# Designing a minibinder against a Bradyrhizobium ASCH domain-containing protein

Target sequence: MVAYSYKGRFVAPIRVGLGLPIQDEHRELGGYQPGQIIRPKTQTIRAIGKRRHARPGETIQHYHAQRSPKCFKVGEAKCMGASAIRVFVHSERVEIRPDGSSSDLVYKGVALDAFARMDGFGDWADMRAFWLEEHGHELKHLGPFIGVLIQWGPL

Starting binder: MDDDDDEVDIEFDYDLSGEEVVEFFAELLKTNKPIDLDEIVKAFEKYLEGKNADREEIEKMLEELKKHAPNNPRVRHVYLLLAAIFLQ

Here is the predicted structure of the unmutated complex.
């Protein structure tokens, strides 16, 4: 099994995507207002690094604040799939190469907004702003972010 | 050269059944051609509008498409995308 850690804004969306109840502290952690509709997060994008990523059928453990005293488990899911991904933040597209394919699926326009929502953002503009803030120095050269898309739902 | 063969331009006749449209998507996604998913979304939306499809018809089509997902990861991505747009 593989564990991933998430910023507070994604805790409630992950719980929605897992069909788990959302507590007040989950909403507060993400700055959600009472009664605000929270959309499910069912995927994450991770860099290629020293740690291996989840494979289809493998258990994913979702944490918040891993490596801190405030750490808690958000939930678990089975990995549905892992795909190579390139995120072009400046030219506003995402390219996915599913395992076993020699060609990409390309998310643009309306598809890109839906992709961002599955990743726990309001739309692509929200995702783009977050990514520029979190990965800005890595994106200075206008090249794509290269990584792995891990999906665990819905299916 | 600006070759038309590099892009999939998708438009359905509204006389096609929902099952025929799903089968077309499943076959398209078996190819190794790059696919612009925005074109799939637009083609599906146009088909649904031309059919005046209700939610039950949309759910039936997407459940049929979902059956292909275990055997084809490209279908998994398309199913998740269309469900996110049209079943939300």
């Amino acid at each position: 099994m593989v564990a991933y850690s998430y910023k507070g804004r994604f805790v409630a969306p992950i719980r929605v995507g897992l069909g788990l109840p959302i507590q007040d502290e989950h909403r507060e952690l993400g700055g959600y207002q009472p009664g605000q509709i929270i959309r499910p997060k069912t995927q994450t994008i991770r860099a290629i690094g020293k740690r291996r990523h989840a494979r289809p059928g493998e258990t994913i453990q979702h944490y918040h604040a891993q490596r801190s005293p405030k750490c808690f488990k958000v939930g678990e899911a089975k990995c549905m799939g892992a795909s190579a991904i390139r995120v072009f933040v400046h030219s506003e597209r995402v390219e996915i190469r599913p395992d076993g394919s020699s060609s990409d699926l390309v998310y643009k326009g309306v598809a890109l907004d839906a992709f961002a929502r599955m990743d726990g953002f309001g739309d692509w503009a929200d995702m783009r702003a977050f990514w520029l803030e979190e990965h800005g120095h890595e994106l200075k050269h206008l090249g794509p972010f290269i990584g792995v898309l891990i999906q665990w739902g819905p299916l | 050269m600006d070759d038309d063969d590099d892009e999939v331009d998708i438009e359905f006749d509204y006389d096609l059944s929902g099952e025929e449209v799903v089968e077309f998507f499943a076959e398209l996604l078996k190819t190794n051609k790059p696919i612009d998913l925005d074109e799939i979304v637009k083609a599906f939306e146009k088909y649904l509008e031309g059919k005046n499809a209700d939610r039950e018809e949309i759910e039936k089509m997407l459940e049929e498409l979902k059956k292909h997902a275990p055997n084809n990861p490209r279908v998994r991505h398309v199913y998740l995308l269309l469900a996110a747009i049209f079943l939300q």

All structures and binding effects here come from computation rather than measurement.

## Round 1

Q: How would you characterise the impact of Leu80Trp on the bound state?

A: The bound state is predicted to be destabilised, so the starting binder remains the template. In binder helix 4, Leu80 rests against target Pro154. Tryptophan also reaches target Met80, Gln151, Gly153 and Leu155, but binder Arg76 loses Met80 and its hydrogen bond to Gln151, while binder Arg74 loses target Pro98. The large ring probably gains its contacts at its neighbours' expense.

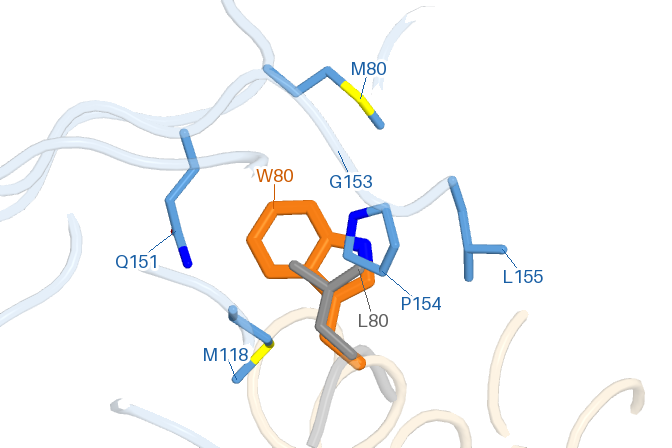
Leu80Trp, with the old side chain in gray, the new one in orange, and target residues including Met80, Gln151 and Pro154 in blue. Dashes in these pictures mark polar contacts in a single prediction; the text follows the consensus of the predictions, so the two can differ.

## Round 2

Q: What does Asp38His/Leu81Tyr do to recognition of the target?

A: Predicted recognition suffers, and the pair is dropped. In binder helix 2, Asp38 touches target Lys108 and hydrogen-bonds to the Val110 backbone; histidine merely leans on Val110. In helix 4, Tyr81 keeps target Tyr107 but trades Ala111 for Met118. Target Gln151 also switches its hydrogen bond from binder Arg76 to His77. Either the lost carboxylate or the bulkier ring could be responsible.

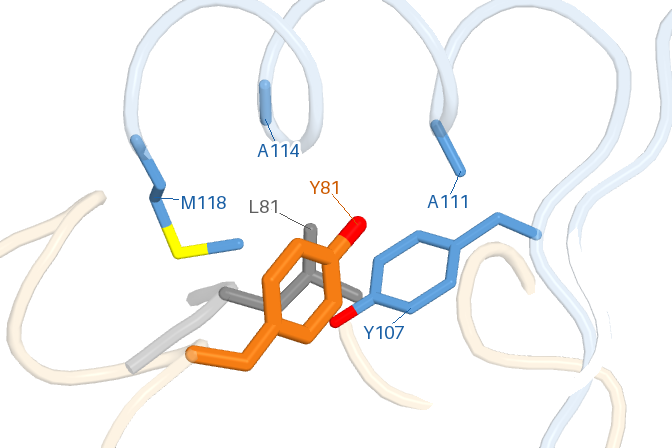
Leu81Tyr with target Tyr107, Ala111, Ala114 and Met118.

## Round 3

Q: How would Lys33Tyr/Lys66Met change the interaction with the target?

A: It is predicted to weaken it greatly, so the template stands. Binder loop residue 33 goes from grazing target Ser103 and Asp104 to making a backbone hydrogen bond with Ser103. In helix 3, Met66 gives up lysine's contact with target Leu155. Binder Tyr79 also loses Leu155, and hydrogen bonds from binder Arg74 to target Ser103 and binder His77 to target Tyr107 disappear. The damage cannot be assigned to either mutation alone.

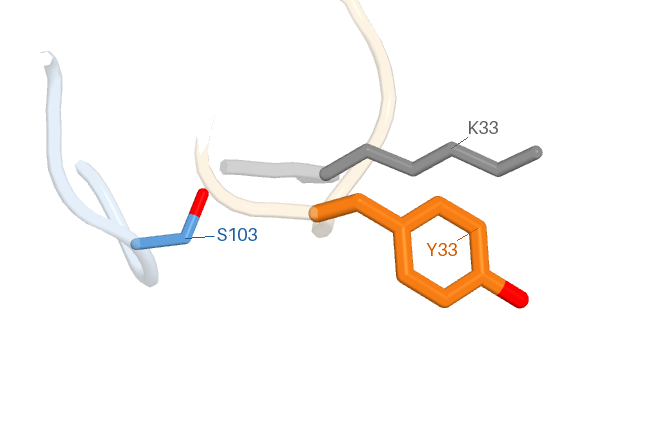
Lys33Tyr with target Ser103.

## Round 4

Q: What is the impact of Arg74Met on the bound state?

A: The modelled bound state is essentially unaltered, and arginine stays. In binder helix 4, Arg74 lies against target Pro98 and Leu105 and hydrogen-bonds to Ser101 and the Ser103 backbone. Methionine touches the same residues without hydrogen bonds, and binder Asn32 loses its backbone bond to Ser103. A long nonpolar chain apparently does about as much here as a charged one.

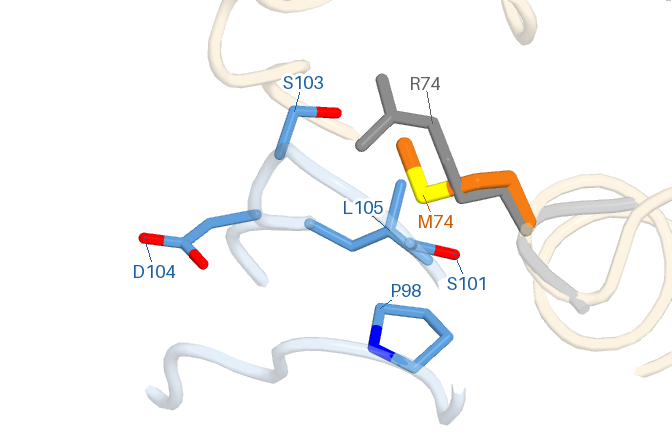
Arg74Met with target Pro98, Ser101, Ser103 and Leu105.

## Round 5

Q: Could you help me understand the effect of Leu37Ile/Ala84Gln on recognition?

A: Recognition is expected to suffer, and neither mutation is kept. In binder helix 2, Ile37 retains the backbone hydrogen bond to target Val106 and contact with Leu105 and Tyr107, but no longer nestles against Val106. Binder Asp38 loses its bond to target Val110. In helix 4, Gln84 settles against target Ala114, Arg117 and Met118, where alanine made little contact. Isoleucine's branching near the backbone may fit poorly, although glutamine could also contribute.

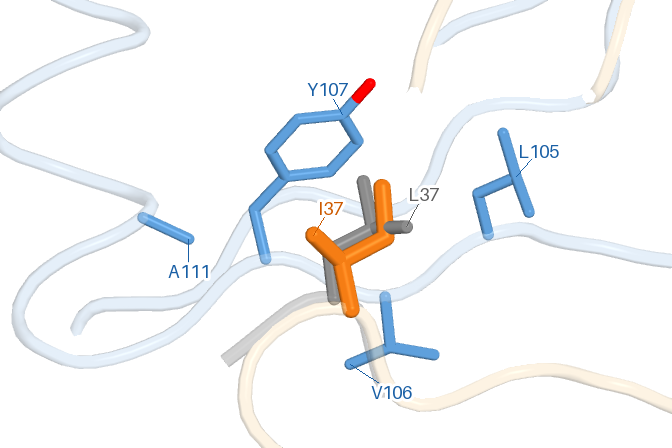
Leu37Ile with target Leu105, Val106, Tyr107 and Ala111.

## Round 6

Q: How would Leu37Met change the interaction?

A: It is predicted to strengthen it, and this design becomes the template. Like leucine, binder Met37 lies against the target strand at Leu105, Val106 and Tyr107 and keeps the backbone hydrogen bond to Val106. Binder His77 even loses its bond to Tyr107, so the contacts do not explain the gain. A flexible, unbranched side chain may simply fit this surface better.

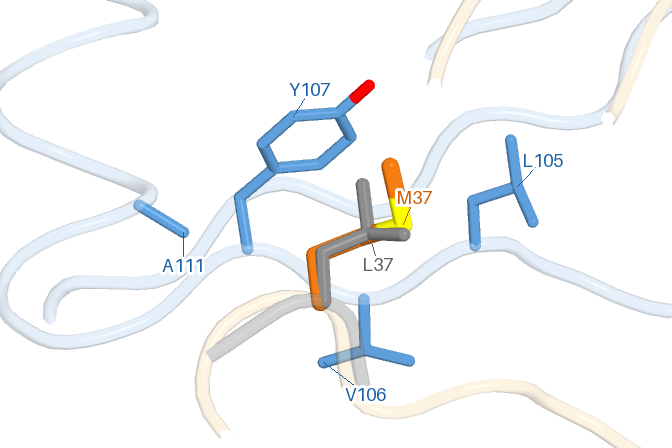
Leu37Met with target Leu105, Val106, Tyr107 and Ala111.

## Round 7

Q: How would you characterise the bound state after Leu80Ala?

A: It is computed to be practically unaltered, and leucine stays. In this template, binder Leu80 touches target Met80 and Pro154; alanine reaches only Pro154. Taken with round 1, this suggests that the position tolerates a small side chain more readily than a very large one.

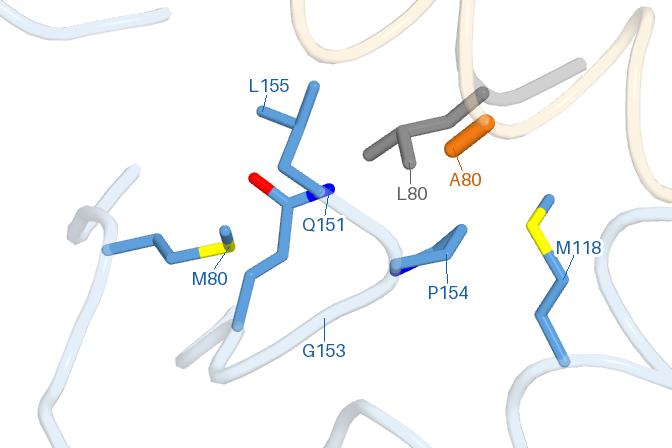
Leu80Ala with target Met80, Gln151, Pro154 and Leu155.

## Round 8

Q: How well does the binder recognise the target with Lys66Arg?

A: Predicted recognition looks essentially the same, so the mutation is not adopted. From binder helix 3, either side chain rests against Leu155, the target's last residue. Both are long and positively charged, which probably makes them interchangeable here.

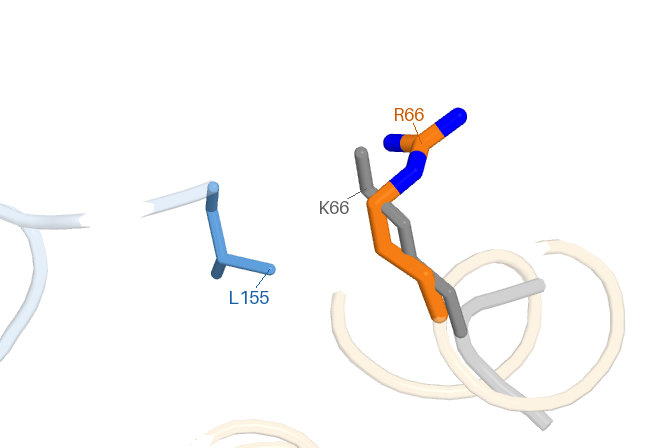
Lys66Arg with target Leu155.

## Round 9

Q: How would Asp38Glu change the interaction?

A: It likely would not change the predicted interaction, and aspartate stays. Binder Asp38 touches target Lys108 and hydrogen-bonds to the backbone of Val110 and Ala111, where a target helix begins. The longer glutamate only brushes this region, while binder Val41 gains contact with Val110. That contact, or the retained negative charge near the helix's start, may offset the lost bonds.

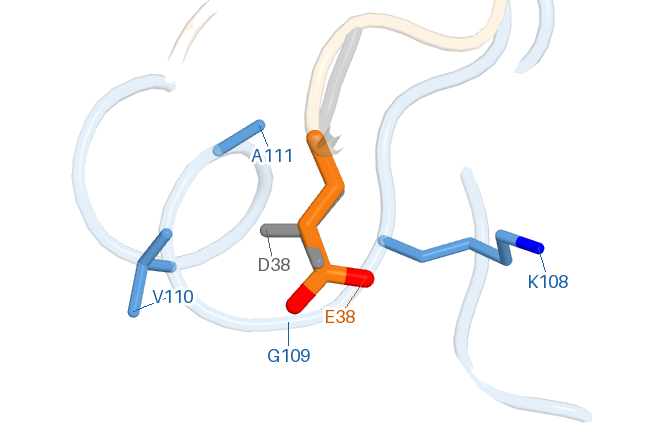
Asp38Glu with target Lys108, Gly109, Val110 and Ala111.

## Round 10

Q: What impact does Asp36Ser/Arg74Leu have on the bound state?

A: The predicted bound state is about as stable as before, and the template is retained. Binder loop residue 36 loses its salt bridge to target Lys108, with serine just skimming Val106. Binder Leu74 keeps target Leu105 but cannot make arginine's hydrogen bonds to Ser103. Binder Asp38 also loses its bond to target Val110. These polar links appear dispensable, though new contacts, such as binder Ala69 with target Leu155, may compensate.

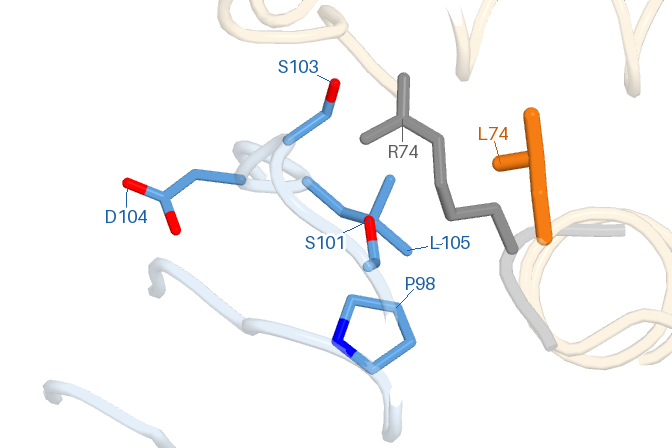
Arg74Leu with target Pro98, Ser101, Ser103 and Leu105.

## Round 11

Q: I wonder how Lys33Arg affects recognition of the target.

A: Modelled recognition hardly moves, and lysine stays. In this template, binder loop residue 33 makes a backbone hydrogen bond with target Ser103 before and after the mutation. A bond of this kind probably depends little on which basic side chain is present.

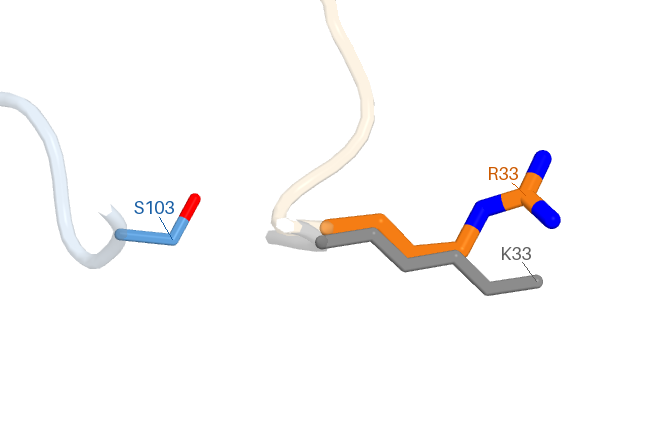
Lys33Arg with target Ser103.

## Round 12

Q: How would Pro34Arg/Ala84Glu change the interaction?

A: It is predicted to strengthen it, and both mutations enter the template. In the binder loop, Pro34 simply touches target Ser103. Arginine forms salt bridges with target Glu95 and Asp104, makes a backbone hydrogen bond to Ser103 and lies against Val106, although it approaches the like charges of Arg86 and Arg93.

In helix 4, Ala84 touches target Met118. Glutamate keeps that contact, adds Ala114 and forms salt bridges with target Arg39 and Arg117, which the neutral glutamine of round 5 could not do. Binder Lys33 and Arg74 lose hydrogen bonds to Ser103. Complementary charge plausibly explains the gain, but the two mutations' shares are unknown.

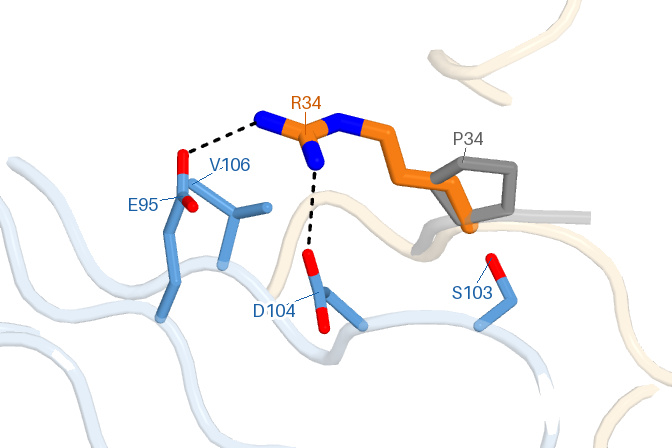
Pro34Arg with target Glu95, Ser103, Asp104 and Val106.

## Round 13

Q: How would you characterise the impact of Met37Asp/Asp38Tyr on the bound state?

A: The bound state is predicted to be severely destabilised, and the pair is discarded. The binder can no longer be placed reliably on the target, so the new contacts are unknown. Aspartate puts a charge where binder Met37 covers target Leu105, Val106 and Tyr107. Tyrosine removes the carboxylate that bonds to the target backbone at Val110 and Ala111. Either could disrupt the fit of binder helix 2.

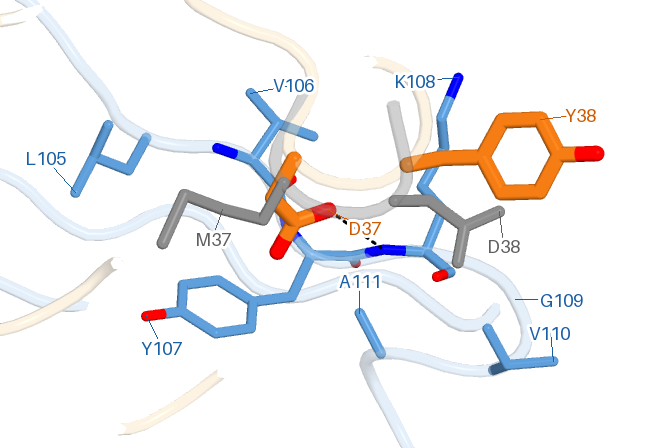
Met37Asp/Asp38Tyr with the target stretch from Leu105 to Ala111.

## Round 14

Q: What is the effect of Asp3Glu/Ile35Val on recognition?

A: Recognition is expected to stay essentially the same, and the template stands. Residue 3, in the binder's N-terminal tail, has no lasting contact with the target in either form. In the loop before helix 2, Val35 preserves isoleucine's backbone hydrogen bonds to target Asp104 and Val106 and its contact with Leu105.

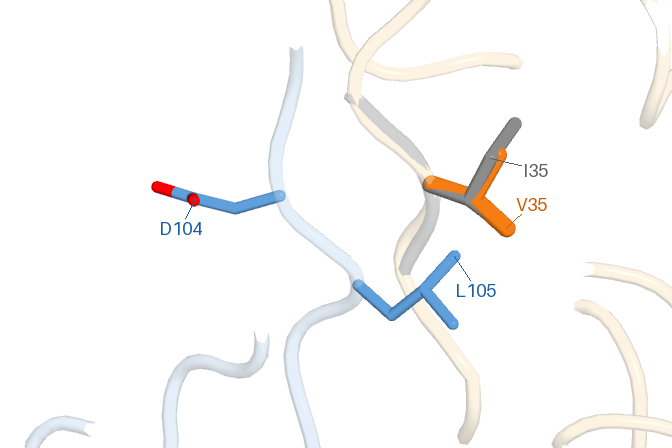
Ile35Val with target Asp104 and Leu105.

## Round 15

Q: How would Ile35Val alone change the interaction?

A: The prediction shows no real change, and isoleucine stays. Binder residue 35 again pairs with the target backbone at Asp104 and Val106 and touches Leu105. Both side chains are branched, hydrophobic and suited to an extended backbone, so the extra carbon seems unnecessary.

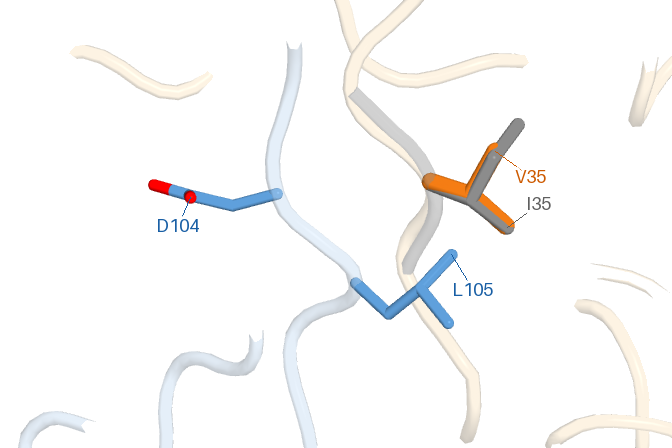
Ile35Val with target Asp104 and Leu105.

## Round 16

Q: What does Glu20Gln do to the bound state?

A: The computed bound state is much the same, and the mutation is left out. Residue 20 sits in binder helix 1 and makes no persistent contact with the target in either form, which probably explains why its charge matters little.

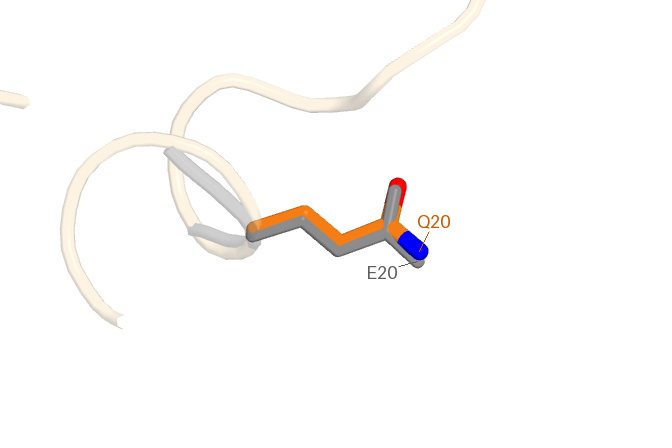
Glu20Gln, with no target residue near enough to be drawn.

## Round 17

Q: Could you explain how Ala26Val/Ile85Val affects recognition?

A: Predicted recognition looks about the same, so neither is carried forward. Residue 26, in binder helix 1, does not engage the target before or after. In helix 4, Ile85 rests on target Ala114, whereas valine only grazes Val110, Ala114 and Arg117. Binder Leu81 also loses target Tyr107. Somewhat looser packing appears tolerable here.

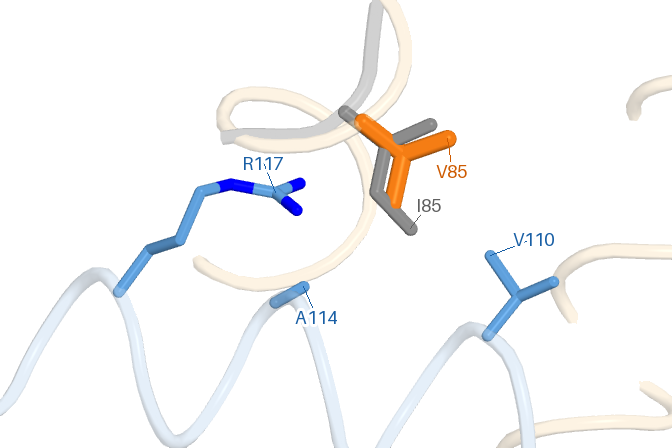
Ile85Val with target Val110, Ala114 and Arg117.

## Round 18

Q: How would Asp4Glu/Asp36Ser change the interaction?

A: It likely would not change the modelled interaction, and the template is retained. Binder Ser36 again gives up the salt bridge to target Lys108, and binder Asp38 loses its bond to target Val110. In the binder's tail, where Asp4 has no regular partner, Glu4 now pairs with Lys108. This may compensate, although round 10 tolerates Ser36 without it.

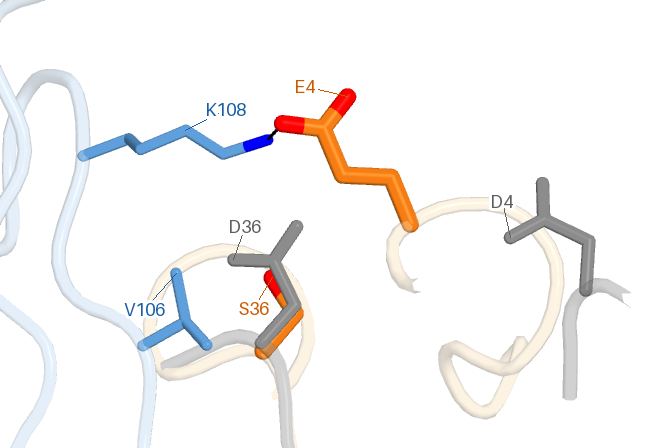
Asp4Glu/Asp36Ser with target Val106 and Lys108.

## What the predictions favour

The best design is the round 12 template, carrying Pro34Arg/Leu37Met/Ala84Glu. It is predicted to bind far better than the starting binder, with a confidently modelled interface.

Final binder: MDDDDDEVDIEFDYDLSGEEVVEFFAELLKTNKRIDMDEIVKAFEKYLEGKNADREEIEKMLEELKKHAPNNPRVRHVYLLLAEIFLQ

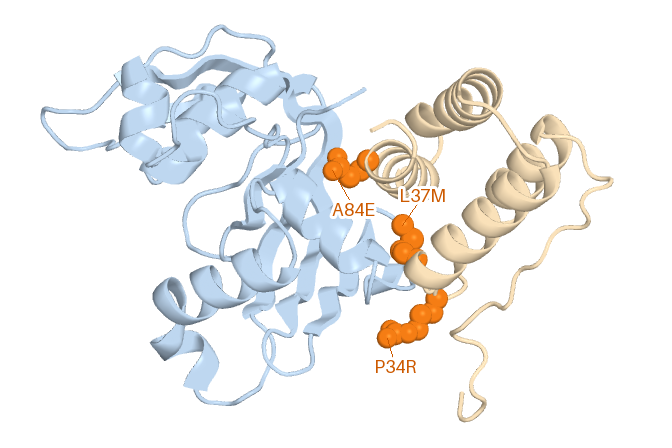
The final complex, with the target in pale blue, the binder in pale orange and the side chains that differ from the start as orange spheres.

The predictions favour a binder that pairs its backbone with target Asp104 and Val106 through positions 35 and 37. Isoleucine or valine serves at 35, while 37 prefers methionine to leucine. An acidic residue at 38 suits the start of the target helix at Val110.

Binder helix 4 supplies the other main surface. Arg76 and His77 hydrogen-bond to target Gln151 and Ser83 respectively, though neither is mutated here, and Leu81 covers target Tyr107 and Ala111. Arginine at 34, facing target Glu95 and Asp104, and glutamate at 84, facing target Arg39 and Arg117, are favoured as a pair. Binder positions 36, 74 and 85 accept the substitutions tried, and 66 takes lysine or arginine.

The predictions argue against tryptophan at binder position 80. They also disfavour Met37Asp/Asp38Tyr and Lys33Tyr/Lys66Met strongly, and Asp38His/Leu81Tyr and Leu37Ile/Ala84Gln plainly, though no member of these pairs is tested alone.